# Reading an antibody interface on a CpXC domain

An arginine reaches out from a loop of the target, a CpXC domain-containing protein from Streptomycetaceae, with a second arginine right beside it. Around this pair, a helix and several strands complete the binding site. The binder is an antibody Fv, and each round compares one mutation with the best design so far. The structures and binding effects described here may be plausible, but all are computed rather than measured.

The target sequence is: MSVFPGVSRPVIPVLFKAACPQCRARFELGPAALRLAIGASRRTTFYSFTCPECGSAVRKPAGERIIELLTGGGVRTLRLHSTV

The starting design is: VH: EVQLVESGGGLVQPGGSLRLSCAASGFTFDFSYMNWVRQAPGKGLEWVGEINIKLAGYTTHYAESVKGRFTISRDDSKNSLYLQMNSLKTEDTAVYYCARDDNGYTLKGDYQDVRDPWGQGTTVTVSS VL: DIVMTQTPLSLSVTPGQPASISCKSSQSLPPILGLTPLNWVLQKPGQSPQRLIYELSNRDSGVPDRFSGSGSGTDFTLKISRVEAEDVGVYYCMQDREGWTFGQGTKLEIK

A model of the two together, with the target as the first chain:
């Protein structure tokens, strides 16, 4: 697909392979099913989703590579205030 | 390969100013938390401060010993981290290092070994 | 402020023998998202500091498996199962829960 200046290019669907630590189900999630939370430090930066199989809330640490992947795939990013 | 190169150190009189730079390569600098650490001659390591990424508004935090005198900034388009040092004191004499903070986790939950090296340092001497 | 206290501050070891360095924090360092904010940094003579162990027990790339980190709460330990000549240097524990705070350092020497 070629893109010209001033013309919106088509959105390519992005799917992320994920697994639930509770029920061990494996699935693909679109960007709307994920959130990226940027904290005051690496330790408080995480991504989250709800498991589509068992409903568990999943939170996992996000470093440079995950931040790049999720923002590039259009995942909504939330800025956290310093806590804990 | 992750590399960090500090520069801008030198001799300066008390009350003077100096600006240090850290050139980064081998990783996506825009999404990395960055720190400055210093080491006075013959002494241990002392944290200077940190700067967050653009997505968090580039917020900064500093050690009490430098608060109000030092300012950390970054230019993501140049893969560069900066330390502006004002009102320098003799106790600011040290080798200054930049360091990133990362963990290597992947989206699949795998852990990959990641080397997170420090730079070689740049020397600041505050003396009359 | 979280204060990190190392013991001993100096350690002289015969090659091939084990070594152990204790690090105590003034506040608990519980896991955050399953990751304990306690690290070890090594500075070899004439060199820049380098990360040795991060998140309690994970060895940085290229660190031999004779190095191991452990602990919980406020009490942490770095162990070297067989000290080699290349292990000489100053070892720092470091917390990264709130800013970074280093211990005083432990100088490891060969007898």

Residues are numbered sequentially along each chain, not by an antibody numbering scheme.

## The target helix and the arginine pair

Does binding drop with heavy-chain F31->Q? Yes, it is predicted to drop. In CDR-H1, F31 lies against E64, I67 and E68 of the target helix. The variant cannot be placed reliably, so its contacts are unknown, but a flexible, polar glutamine is probably a poor substitute for a broad ring.

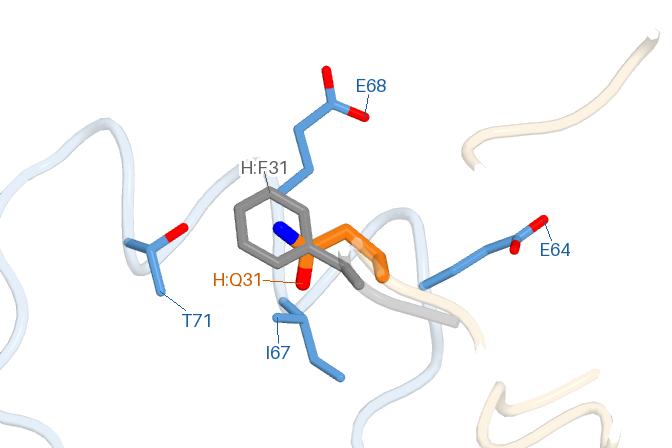
Heavy-chain F31->Q is shown by target E64, I67, E68 and T71, with the old side chain gray, the new one orange and the target's residues blue. These views use one predicted model apiece and draw its polar contacts as dashes; the description keeps to bonds found in a majority of the models.

Is heavy-chain S32->K, one position along, worth pursuing? No, it is expected to bind worse. Serine only grazes target E64, so a lysine might seem well placed for a salt bridge. The model finds no dependable pose, however, and one guess is that the long side chain lacks room.

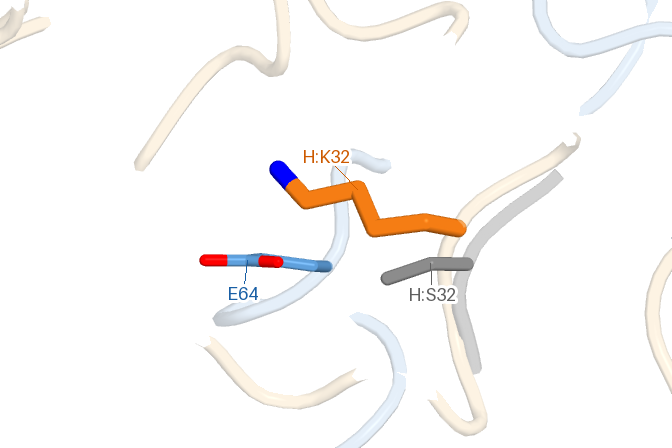
Heavy-chain S32->K is shown beside target E64.

How should light-chain E55->W rank against the best design so far? Below it in predicted binding, so the starting design stays. This CDR-L2 glutamate forms salt bridges with target R42 and R43. The variant's pose is uncertain, but tryptophan removes the charge and adds bulk, and either could explain the loss.

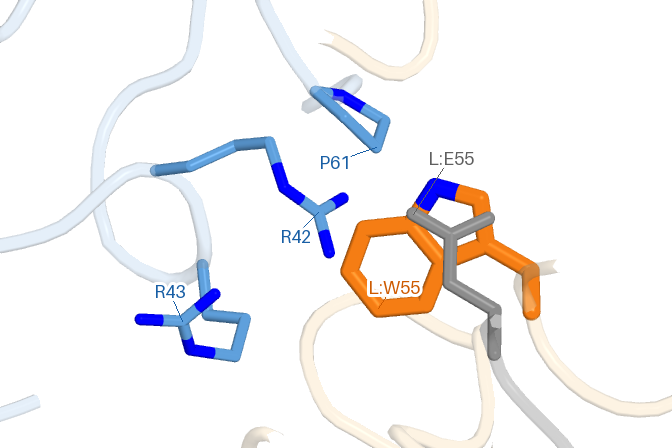
Light-chain E55->W is shown with target R42, R43 and P61.

## The target strands and the edges of the site

Is heavy-chain K108->E better, worse or a tie? Far better in predicted binding, and it is carried forward. The CDR-H3 lysine has no lasting contact with the target, whereas glutamate rests against target K17 and A18 and forms a salt bridge with R26. Next door, heavy-chain L107 gains contact with target A18 and a backbone-to-backbone hydrogen bond with A19. Reversing the charge probably lets the loop settle on a basic patch that repels lysine.

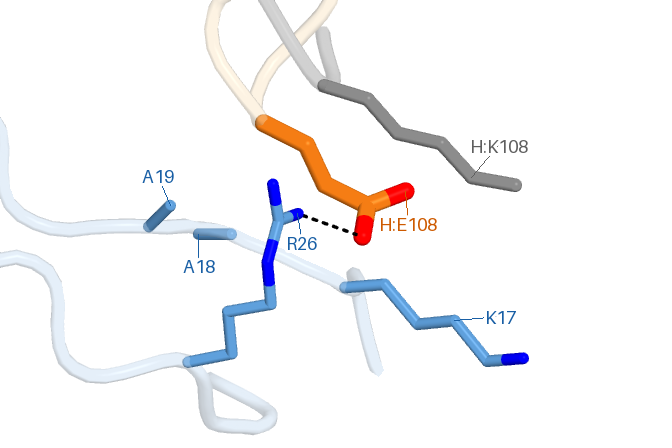
Heavy-chain K108->E is shown with target K17, A18, A19 and R26.

Is heavy-chain A56->I harmful or helpful to the complex? Very harmful, according to the prediction. In CDR-H2, the backbone of A56 hydrogen-bonds to target R79. Isoleucine touches target I38, G39 and R79 but loses that bond, which suggests that its branched bulk displaces the loop. More contact need not mean a better fit.

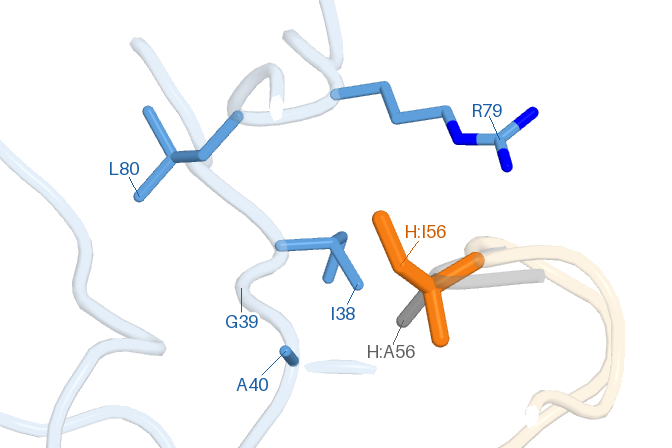
Heavy-chain A56->I is shown among target I38, G39, A40, R79 and L80.

What does heavy-chain F27->Y do to the modelled strength of the complex? Nothing notable, so F27 stays. Tyrosine lies against target E64, which phenylalanine only brushes. Elsewhere in CDR-H1, S32 gains a hydrogen bond to that glutamate while T28 loses its hold on it, and the changes appear to cancel.

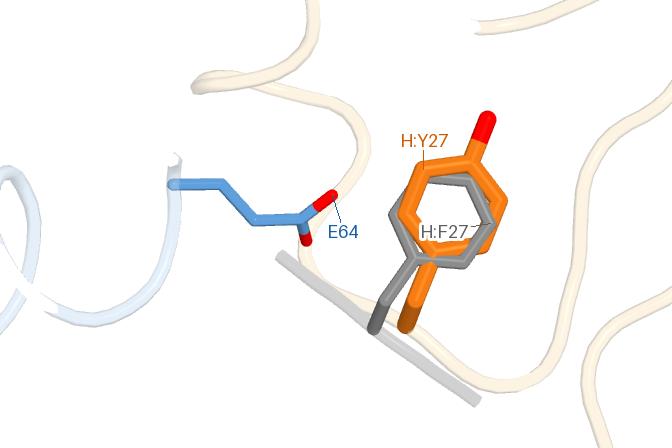
Heavy-chain F27->Y is shown next to target E64.

## The surface facing CDR-H3 and CDR-L3

Does binding drop with heavy-chain T106->D? No, it is predicted to climb, and D106 joins E108 in the best design so far. Threonine skims target Y47 and I66, while aspartate hydrogen-bonds to Y47 through its own backbone. Heavy-chain Y105 gains contact with target K60 and a backbone-to-backbone bond with P61, and heavy-chain N103 meets target R42, although heavy-chain L107 leaves target L69 and L70. Since the new bonds use backbone atoms, the benefit may come from loop shape more than charge pairing.

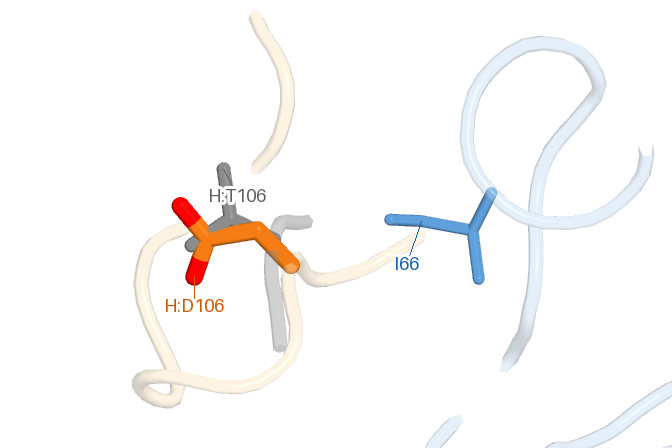
Heavy-chain T106->D is shown near target I66.

Is light-chain D96->Q worth pursuing? No, its computed binding is far worse. This CDR-L3 aspartate forms salt bridges with target R42 and R43, whereas neutral glutamine merely leans on R43. Heavy-chain Y105 also loses its newly gained contacts. Polarity without charge seems insufficient beside these arginines.

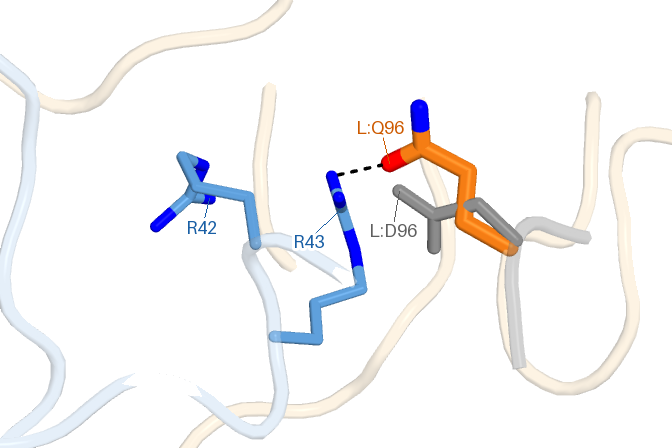
Light-chain D96->Q is shown with target R42 and R43.

Where should heavy-chain E108->D rank against the best design so far? Far below it in predicted binding. Aspartate keeps the charge but loses the salt bridge to target R26 and hardly reaches K17, A18 and A19. It is one methylene shorter than glutamate, so reach apparently matters along with charge.

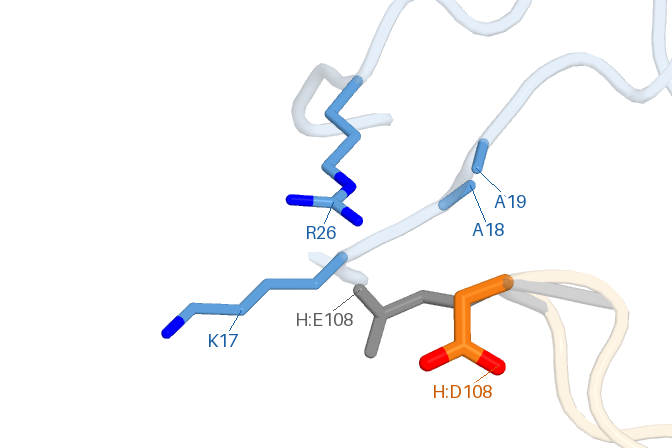
Heavy-chain E108->D is shown with target K17, A18, A19 and R26.

Would you tag heavy-chain L107->K as better, worse or a tie? Worse, by a wide predicted margin. Leucine nestles among target F16, A18, L34 and Y47, and its backbone bonds to that of A19. Lysine keeps no stable contact, probably because burying a charge on this largely hydrophobic patch costs too much.

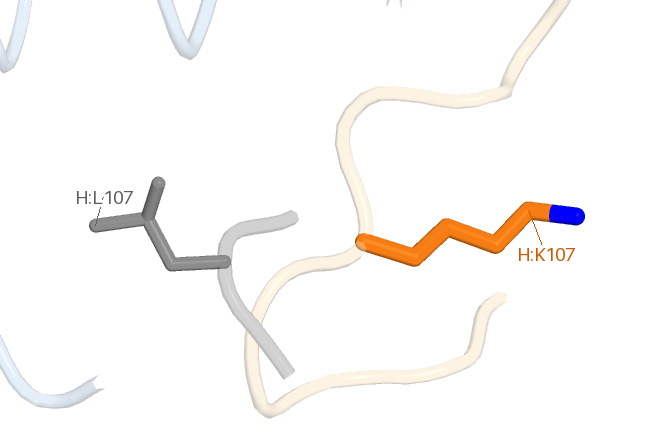
Heavy-chain L107->K is shown with the old binder laid onto the new pose and no target residue near enough to draw.

## Around the arginine loop

Does heavy-chain Y33->M help or harm the complex? It is predicted to harm it greatly. This CDR-H1 tyrosine lies against target S41 and R42 and hydrogen-bonds to T45 and the backbone of G39. Methionine keeps the packing but makes neither bond. Heavy-chain N52 picks up a bond to target G39, yet that does not seem to replace what the ring and its hydroxyl provide.

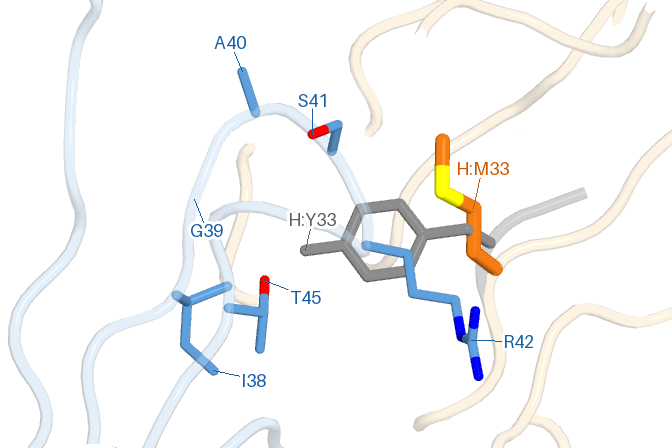
Heavy-chain Y33->M is shown with target I38, G39, A40, S41, R42 and T45.

What does heavy-chain D101->P do to the strength of the complex? It weakens it sharply in the model. Proline still touches target R42 but cannot make aspartate's salt bridge. Heavy-chain T28 and D102 also lose hydrogen bonds to target E64, so the rigid ring may distort CDR-H3 and shift the fit beyond it.

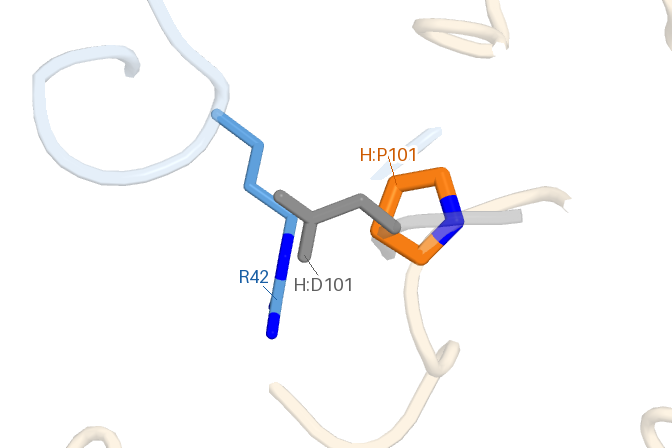
Heavy-chain D101->P is shown beside target R42.

Does binding drop with heavy-chain A56->D? Yes, it is predicted to drop steeply. In the best design so far, alanine only lightly touches target I38, G39 and R79. An acid near R79 looks attractive, but no reliable pose emerges to show its contacts. Taken with the isoleucine result, this suggests a space too tight for larger side chains, whether oily or charged.

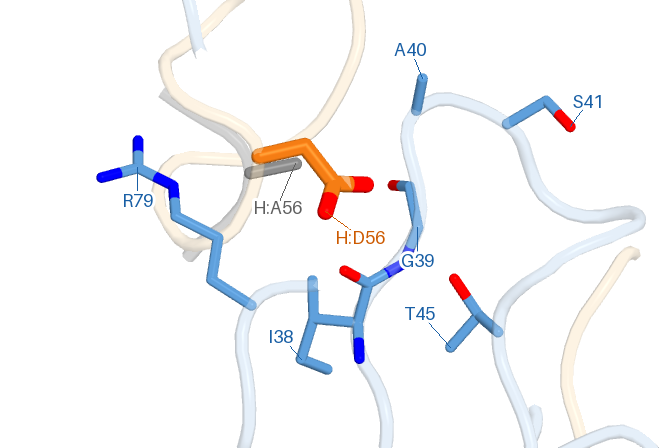
Heavy-chain A56->D is laid onto the earlier design's pose, near target I38, G39, A40, S41, T45 and R79.

## Along the middle of CDR-H3

Is heavy-chain G104->T worth pursuing? No, it is expected to bind far worse. Glycine skirts target P61, A62 and G63. Threonine makes no persistent contact, and neighbouring heavy-chain Y105 loses its packing against target K60 and P61 along with its backbone bond. The loop probably needs glycine's small size or backbone freedom to lie here.

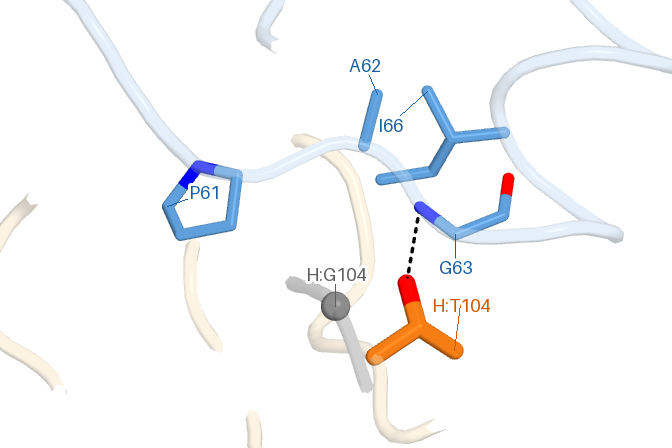
Heavy-chain G104->T is shown with target P61, A62, G63 and I66.

How should heavy-chain L107->V rank against the best design so far? Far below it in computed binding. Leucine reaches target F16, A18, L34 and Y47, while the valine variant has no trustworthy pose to compare. Valine is hydrophobic too, but shorter and branched nearer the backbone. With lysine also losing, the patch appears to select for shape as well as greasiness.

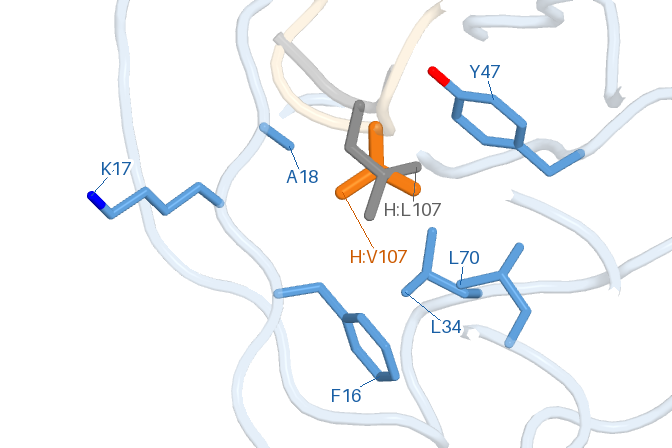
Heavy-chain L107->V is shown with target F16, K17, A18, L34, Y47 and L70.

## The whole interface

The best design overall carries heavy-chain T106->D + K108->E. Its predicted binding is far better than that of the start, and its interface is modelled with confidence.

Its sequence is: VH: EVQLVESGGGLVQPGGSLRLSCAASGFTFDFSYMNWVRQAPGKGLEWVGEINIKLAGYTTHYAESVKGRFTISRDDSKNSLYLQMNSLKTEDTAVYYCARDDNGYDLEGDYQDVRDPWGQGTTVTVSS VL: DIVMTQTPLSLSVTPGQPASISCKSSQSLPPILGLTPLNWVLQKPGQSPQRLIYELSNRDSGVPDRFSGSGSGTDFTLKISRVEAEDVGVYYCMQDREGWTFGQGTKLEIK

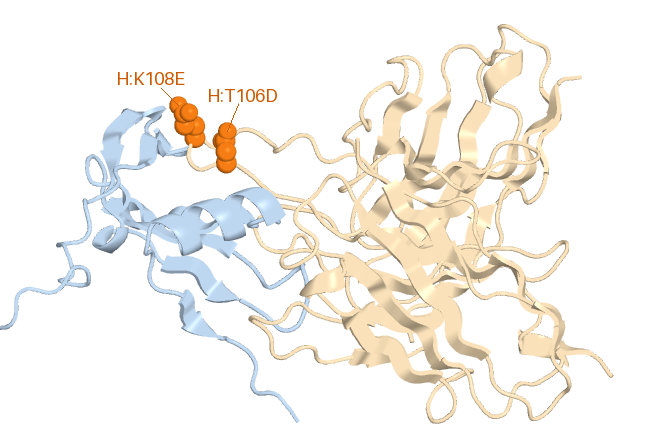
The final complex is shown with the target pale blue, the binder pale orange and the side chains that differ from the start as orange spheres.

The predictions favor acids facing the target's arginines: heavy-chain D101 at R42, light-chain E55 and D96 at both R42 and R43, and a glutamate at heavy-chain 108, long enough to reach R26. They favor leucine at heavy-chain 107 for the hydrophobic patch, phenylalanine at heavy-chain 31 against the helix, and a hydrogen-bonding tyrosine at heavy-chain 33. Aspartate is preferred to threonine at heavy-chain 106, apparently because it helps CDR-H3 make backbone bonds with the target.

They disfavor enlarging the small heavy-chain residues S32, A56 and G104, removing the acids that meet the arginines, and placing lysine at heavy-chain 107 or 108. At those two positions, even a shorter side chain of similar chemistry is predicted to cost much binding.